Interviewer: The target is a bacterial IrrE N-terminal-like domain-containing protein.

Target sequence: MITKYNMPEVFDFNPDQEKEPSIIIKKSTEAPESVRQNPFYNKDIWGRANSPDDIYLPDSDQAISFAIAAHEIGHLVKADQGAEAGLDDFEATYQEEQRAWEKGWQYLKKYLPEYCQESPGAAAEIHEAYEKIRDLMMQATKLSQDMYLEKGSLDTLSPEEIQTITKQQREKFSTTEKGQEVEAIFEQIKNQKIGQKPNWDQLVEIVTQAVKEIIADNQKHEE

Starting minibinder: MSPLMRDLIQVKDDYFKDLEGWNPSATSLDQAIFLKDLSKKHRKALLAVYKKHGVPKEEAEEKAERILKMFDGQALGMVAFYLSMHGIDPDKQ

Backbone model:
Amino acid sequence: MITKYNMPEVFDFNPDQEKEPSIIIKKSTEAPESVRQNPFYNKDIWGRANSPDDIYLPDSDQAISFAIAAHEIGHLVKADQGAEAGLDDFEATYQEEQRAWEKGWQYLKKYLPEYCQESPGAAAEIHEAYEKIRDLMMQATKLSQDMYLEKGSLDTLSPEEIQTITKQQREKFSTTEKGQEVEAIFEQIKNQKIGQKPNWDQLVEIVTQAVKEIIADNQKHEE
Amino acid sequence: MSPLMRDLIQVKDDYFKDLEGWNPSATSLDQAIFLKDLSKKHRKALLAVYKKHGVPKEEAEEKAERILKMFDGQALGMVAFYLSMHGIDPDKQ
Repeated sequence: MITKYNMPEVFDFNPDQEKEPSIIIKKSTEAPESVRQNPFYNKDIWGRANSPDDIYLPDSDQAISFAIAAHEIGHLVKADQGAEAGLDDFEATYQEEQRAWEKGWQYLKKYLPEYCQESPGAAAEIHEAYEKIRDLMMQATKLSQDMYLEKGSLDTLSPEEIQTITKQQREKFSTTEKGQEVEAIFEQIKNQKIGQKPNWDQLVEIVTQAVKEIIADNQKHEE
Repeated sequence: MSPLMRDLIQVKDDYFKDLEGWNPSATSLDQAIFLKDLSKKHRKALLAVYKKHGVPKEEAEEKAERILKMFDGQALGMVAFYLSMHGIDPDKQ
């Protein structure tokens, strides 16, 4: 599934509550019914961090859980000075996704030795899976940008023209190497599974600590 | 991030949240109308953002169309891929 991750407003805190930020993490399977019924929802991979008090993470496999957690909390990290980009700049939006993957991992990786202390080699497996999942999701991001409409926005087209374009694209995915490439990306993400669900309580504790560090670091950059 | 950029990102977030209302079981015409309406609603939102931030009308229309072509292209790709992956032919429903 090709999705664009939202960039939550990290600084949308009520000043009276800055001293004790609320961090709420739920399983992706606990998302609202409207989200779970979305055709693009995949309970094993879907995650979202709109704000520190509105975080959803998959609990399907610990490698996937850590990778998605890194990406989602990375969007909570305040960008450095001068890191501004327009949405009409494909390169800048691609770089923001890459930044989110990298920054989130920097905060999470510190806790892998403790999380994996009784499973030698597990930290390395999770790290390797993170890198592969990151690279695959960045490829999916690039593919989504290649779908830019040259003919015109859908608002300017008749419903009949939109039907025709949709059919052409569906057939293109069904019959071309591009469709096979997209399917292969999502199958390769699934292949990064370690075959073990995360220790959910420990994952929540680790992500909560990482988000607290992000909030504190963001405040230092503002002050 | 500039206030203009924050408002543009909010429109992007709203667009893809609204896309969650897409129904793969609807007729192909109803799906096309949904996508057209999604595009139309968010063109208005983009133009309102540019107006709020003092962007001249002609420039705002050009920028909104470029951003909207990006949103629409991604949405149509997501819809088309979903239909292909699940073997759905909306013309036969």

Designer: Every structure and outcome here is a model's prediction, untested by experiment.

Interviewer: The first mutant changes binder Asp13 to Ser and Ala32 to Lys. Asp13 has no steady target contact, while Ala32 rests against target Pro159 and Ile162. What would you anticipate?

Designer: A large predicted decline, with no reliable placement on the target. Lysine may be too long and charged for that snug, nonpolar spot, though either substitution could be responsible.

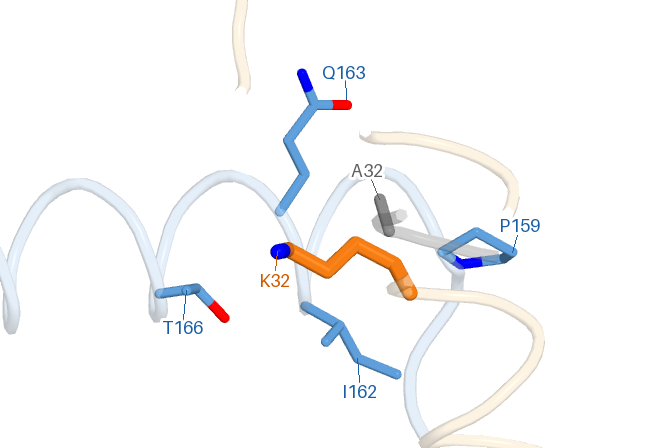
Ala32 to Lys beside target Pro159 and Ile162, with the old side chain gray, the new one orange and target residues blue. Throughout, dashed lines are the polar contacts of just the one model drawn; the description keeps to bonds found in a majority of the models.

Interviewer: Binder Ser84 hydrogen-bonds to target Ser174. Can I order Ser84 to His without losing binding?

Designer: Yes, predicted binding holds steady. Histidine leans on target Phe173 and Ser174 and hydrogen-bonds to Glu183, apparently an even exchange. The starting design remains the incumbent.

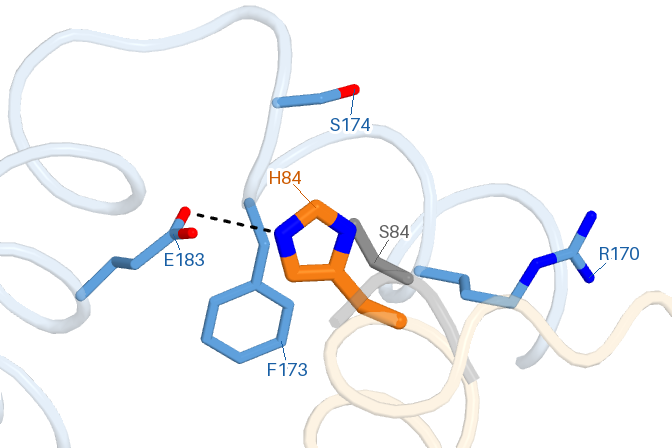
Ser84 to His near target Phe173, Ser174 and Glu183.

Interviewer: Binder Met78 lies against target Phe40. Does Met78 to Lys improve on the incumbent?

Designer: No, it is computed to be on a par. Lysine still meets Phe40, its hydrocarbon stem probably standing in for methionine.

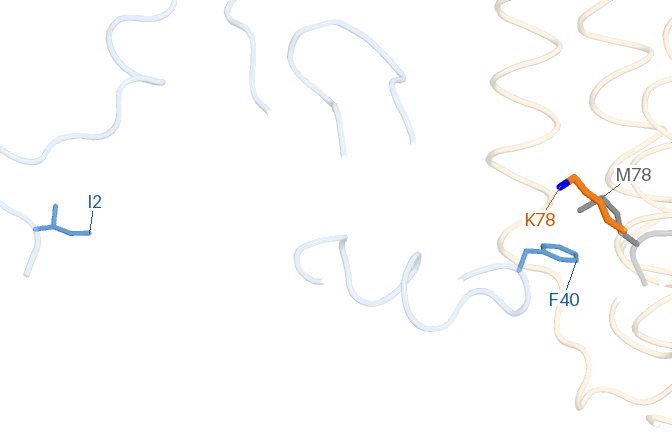
Met78 to Lys beside target Phe40.

Interviewer: Binder Asp72 sits against target Leu154 and hydrogen-bonds to its backbone. What do you expect from Asp72 to Arg?

Designer: A steep predicted drop, and no dependable bound structure. Aspartate is a short hydrogen-bond acceptor and arginine a long donor, so the backbone bond probably fails and the site becomes crowded.

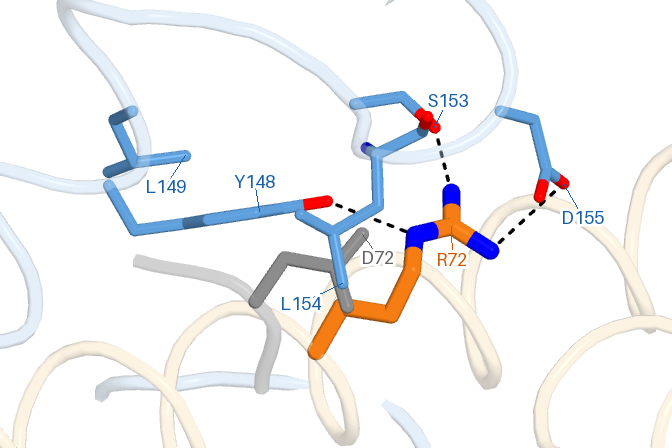
Asp72 to Arg near target Ser153, Leu154 and Asp155.

Interviewer: Binder Glu20 touches target Asn38 and forms a salt bridge with Arg48. Is Glu20 to Gln safe to order?

Designer: Yes, modelled binding is about the same. Glutamine keeps the Asn38 contact but gives up the salt bridge, suggesting that this charge pair contributes little.

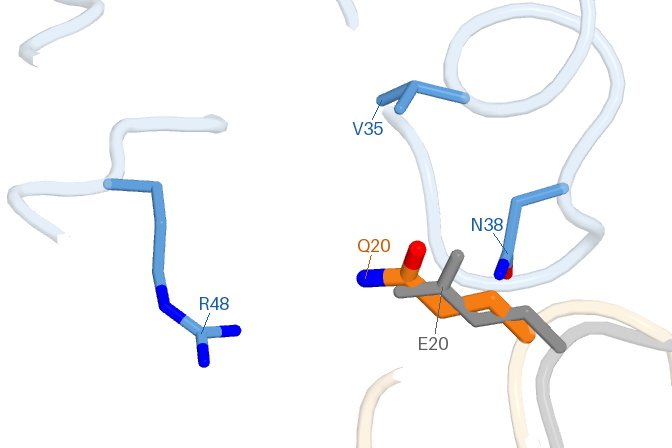
Glu20 to Gln near target Asn38 and Arg48.

Interviewer: Binder Lys12 only grazes target Leu87. Does Lys12 to Leu beat the incumbent?

Designer: No, the predictions are level. Leucine merely brushes target Met7, so its nonpolar surface seems to find little to bury against.

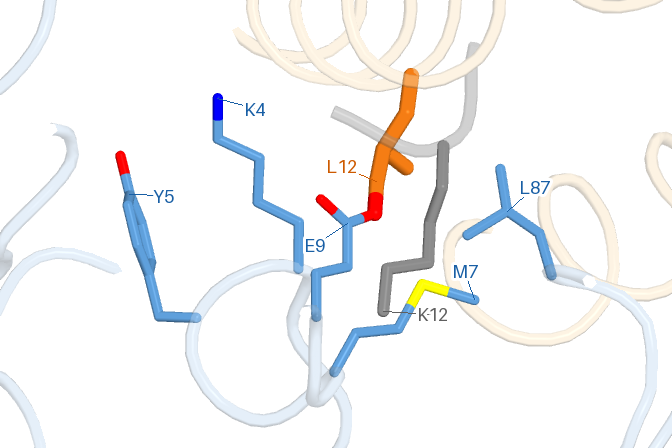
Lys12 to Leu near target Met7 and Leu87.

Interviewer: Binder Asp91, in a loop, hardly reaches target Lys167. What would Asp91 to Leu do?

Designer: Essentially nothing to predicted binding. Leucine settles against Lys167, but binder Asp89 loses its salt bridge to target Arg170, perhaps cancelling the gain.

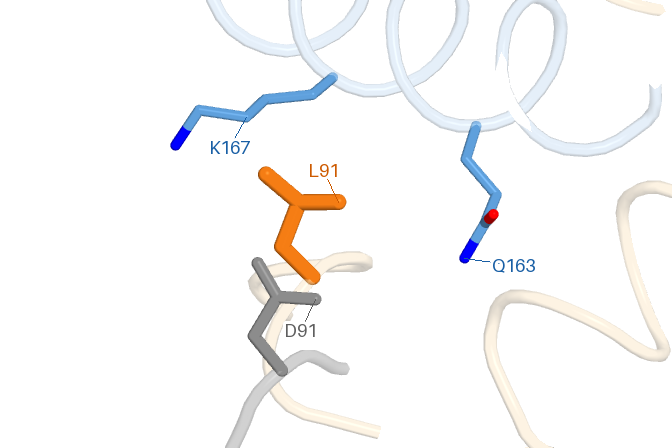
Asp91 to Leu near target Gln163 and Lys167.

Interviewer: Binder Ala80, in the third helix, nestles against target Gln169, Arg170 and Phe173. Can I order Ala80 to Glu without worry?

Designer: No, binding is predicted to drop. Glutamate forms a salt bridge with Arg170 but loses Phe173, and binder Leu76 and Leu83 lose contacts too. The larger side chain probably disturbs the close fit between helices.

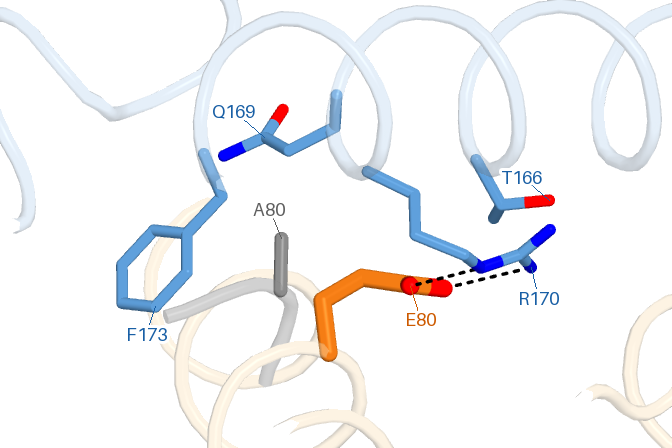
Ala80 to Glu beside target Gln169, Arg170 and Phe173.

Interviewer: Binder Leu76 rests on target Ile165 and Thr166. Is Leu76 to Ala an improvement?

Designer: No, computed binding is comparable. Alanine gives up those contacts and just skims target Gln169. New contacts around the binder's tail, including Pro90 against target Arg170, may compensate.

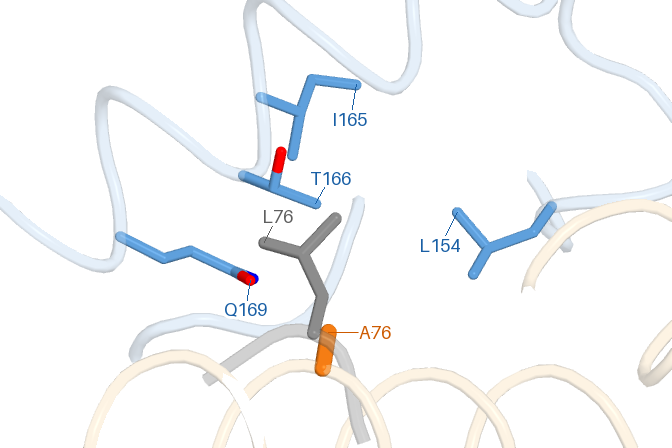
Leu76 to Ala near target Ile165, Thr166 and Gln169.

Interviewer: Binder Gly77 lightly touches target Met147 and Phe173, and Ser84 has its bond to target Ser174. What do you anticipate from Gly77 to Phe with Ser84 to Leu?

Designer: Essentially no predicted change. Phenylalanine reaches target Ser144, Met147, Phe173 and Val182, while leucine trades the hydrogen bond for contact with Arg170 and Phe173. Meanwhile, binder Met5 and Leu8 leave target Leu87, so gains and losses may balance.

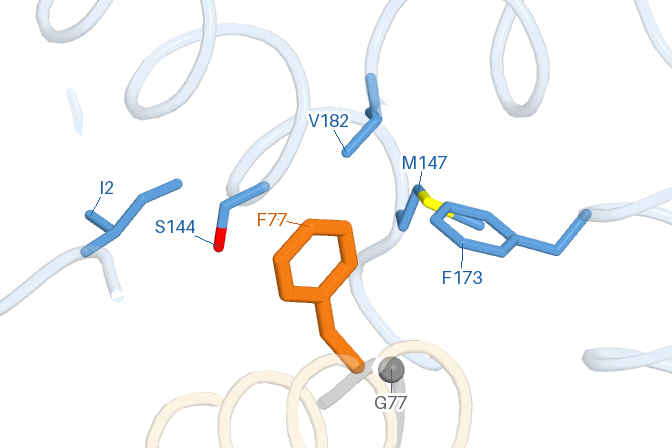
Gly77 to Phe near target Ser144, Met147, Phe173 and Val182.

Interviewer: Binder Trp22 covers target Pro39 and Phe40, and Gln74 meets target Ser144. Could I safely order Trp22 to Tyr with Gln74 to Tyr?

Designer: Yes, binding is expected to hold. Tyr22 keeps Phe40 but loses Pro39, and Tyr74 still meets Ser144. A smaller aromatic ring seems adequate at position 22, at least in this pairing.

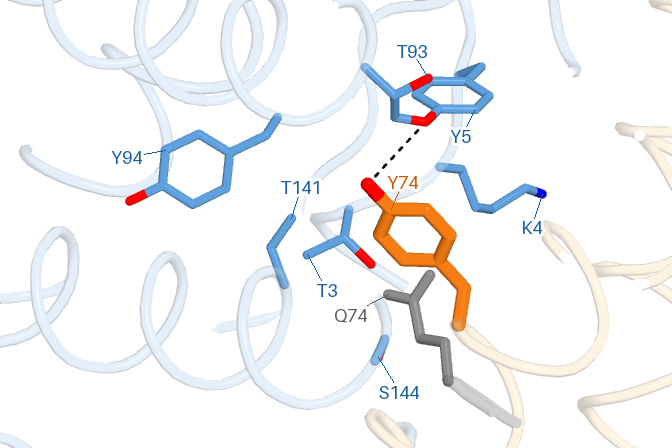
Gln74 to Tyr near target Thr141 and Ser144.

Interviewer: Binder Lys40 lies against target Asp155. Does Lys40 to Gly improve on the incumbent?

Designer: No, predicted binding is on a par. Glycine scarcely touches Asp155, but binder Lys36, Ser39 and Arg43 still hold that residue, which probably makes Lys40 dispensable.

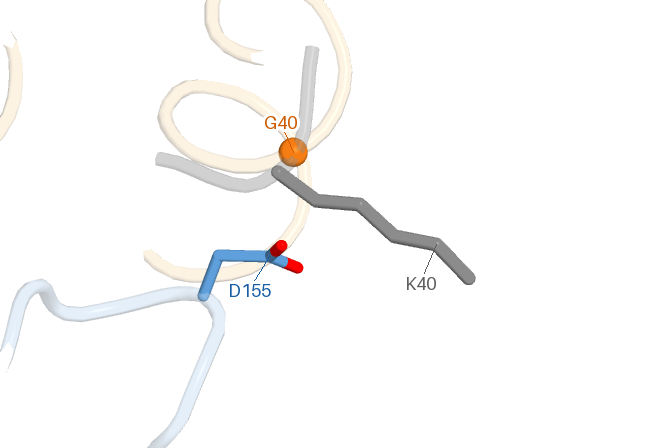
Lys40 to Gly beside target Asp155.

Interviewer: Binder Lys69 runs along target Tyr148, Leu149, Glu150, Gly152 and Ser153, with a backbone hydrogen bond to Leu149. What do you expect from Lys69 to Glu?

Designer: A predicted improvement, making this the new incumbent. Glutamate keeps only Gly152 and Ser153. Elsewhere, binder Gln74 meets target Tyr148, the backbone of binder Ile88 bonds to target Arg170, and binder Asp91 pairs with target Lys167. The local contacts don't explain the gain, though the helix may be seated better.

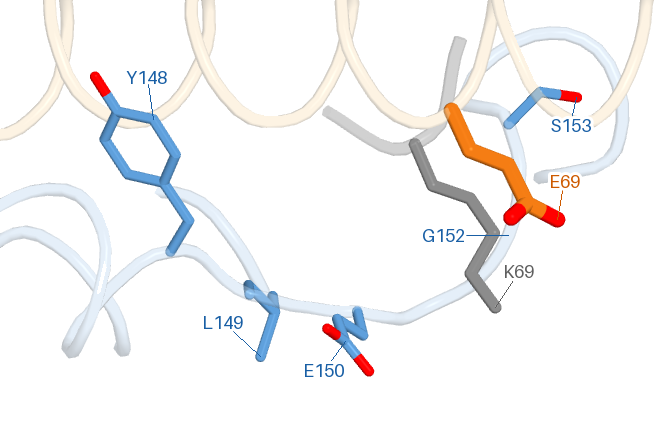
Lys69 to Glu beside target Tyr148, Leu149, Glu150, Gly152 and Ser153.

Interviewer: With Glu69 carried forward, binder Lys12 rests on target Leu87, and Met70 on target Asp88, Asp89 and Phe90. Can I order Lys12 to Ser with Met70 to Leu without losing binding?

Designer: No, predicted binding falls sharply. Ser12 leaves Leu87 and hydrogen-bonds to target Asn6, while Leu70 keeps Phe90 and exchanges the aspartates for Tyr148. Binder Leu19 and Glu20 also lose target Phe40, Asn38 and Arg48. The first helix may have shifted, but neither substitution can be singled out.

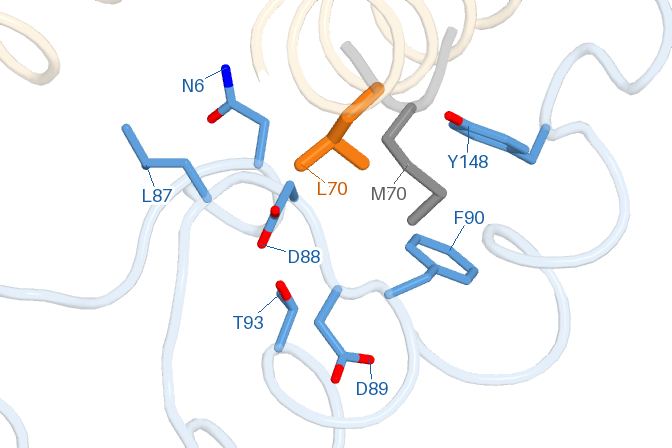
Met70 to Leu near target Asp88, Asp89, Phe90 and Tyr148.

Interviewer: Binder Arg43 hydrogen-bonds to target Ser153 and forms a salt bridge with Asp155. Ala80 sits against target Gln169, Arg170 and Phe173. Does Arg43 to Lys with Ala80 to Leu beat the incumbent?

Designer: No, it is computed to be far worse. Lys43 keeps the salt bridge but loses the Ser153 bond, and Leu80 loses Gln169. Together with the glutamate result, this suggests position 80 has little room, though losing arginine's broader bonding reach could also matter.

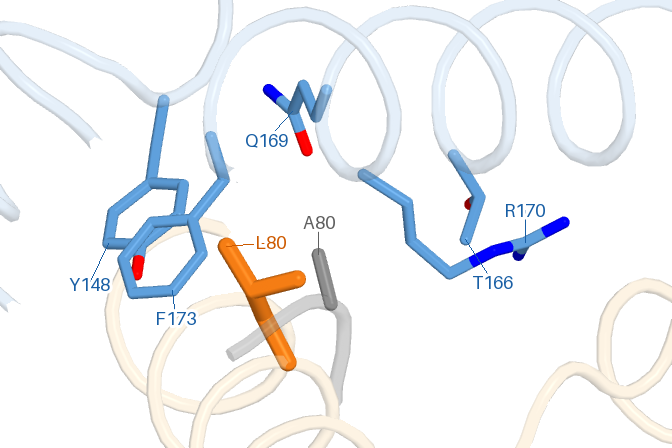
Ala80 to Leu beside target Gln169, Arg170 and Phe173.

Interviewer: Binder Met70 still lies on target Asp88, Asp89 and Phe90, and Gly73 just brushes target Tyr148 and Leu149. What would you anticipate from Met70 to Asn with Gly73 to Ala?

Designer: An improvement in predicted binding, so both are kept. Asn70 hydrogen-bonds to the backbone of target Leu87 while staying against Asp88 and Phe90, and Ala73 tucks against Phe90 and Tyr148. An amide suits an exposed loop backbone, while alanine can fill a small gap and steady a helix. Either or both may account for the gain.

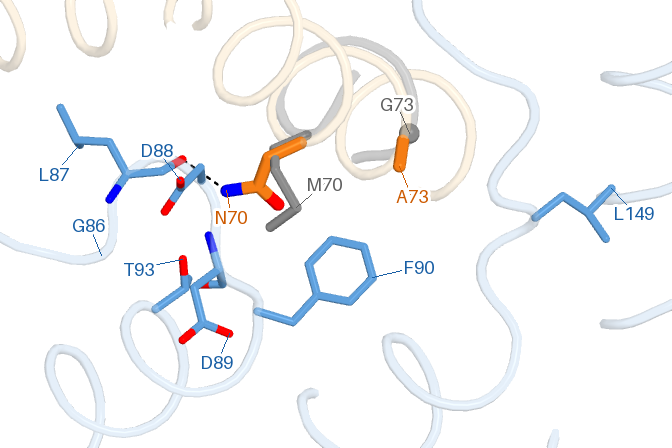
Met70 to Asn and Gly73 to Ala near target Leu87, Asp88 and Phe90.

Interviewer: Which design comes out best overall?

Designer: That one, carrying Lys69 to Glu, Met70 to Asn and Gly73 to Ala. It is predicted to be far better than the start, with a confidently modelled interface.

Final sequence: MSPLMRDLIQVKDDYFKDLEGWNPSATSLDQAIFLKDLSKKHRKALLAVYKKHGVPKEEAEEKAERILENFDAQALGMVAFYLSMHGIDPDKQ

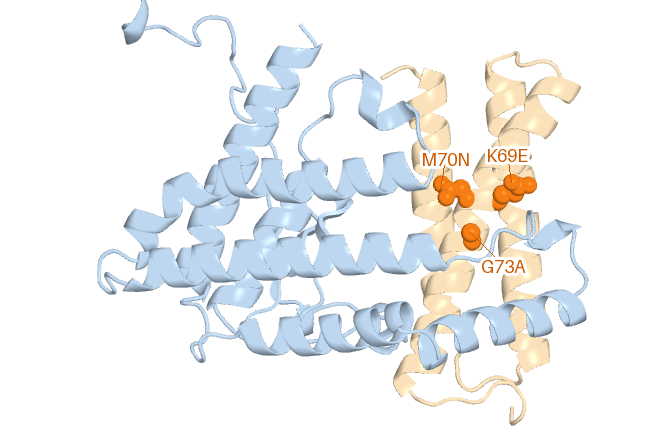
The final complex, with the target pale blue, the binder pale orange and the changed side chains as orange spheres.

Interviewer: So what does this target want from a binder?

Designer: The predictions favor polar groups that meet its loops: binder Asp72 at the backbone of target Leu154, Arg43 at target Ser153 and Asp155, and Asn70 at the backbone of target Leu87. Binder position 69 does better with glutamate than lysine. Close approaches seem to want small side chains, with binder Ala32 against target Pro159 and Ile162, Ala73 against target Phe90 and Tyr148, and Ala80 against target Phe173. The evidence for positions 32, 43, 70 and 73 comes only from paired substitutions.

Nonpolar contacts complete the modelled interface: the first helix on target Leu87, binder Trp22 and Tyr82 on target Pro39 and Phe40, and binder Phe81 on target Phe173, Val182 and Phe186. Binder positions 20, 40, 76, 78, 84 and 91 tolerate the changes tried. The predictions argue against arginine at 72, bulk at 80 and probably 32, and trusting an added salt bridge or hydrophobic contact that costs the fit elsewhere.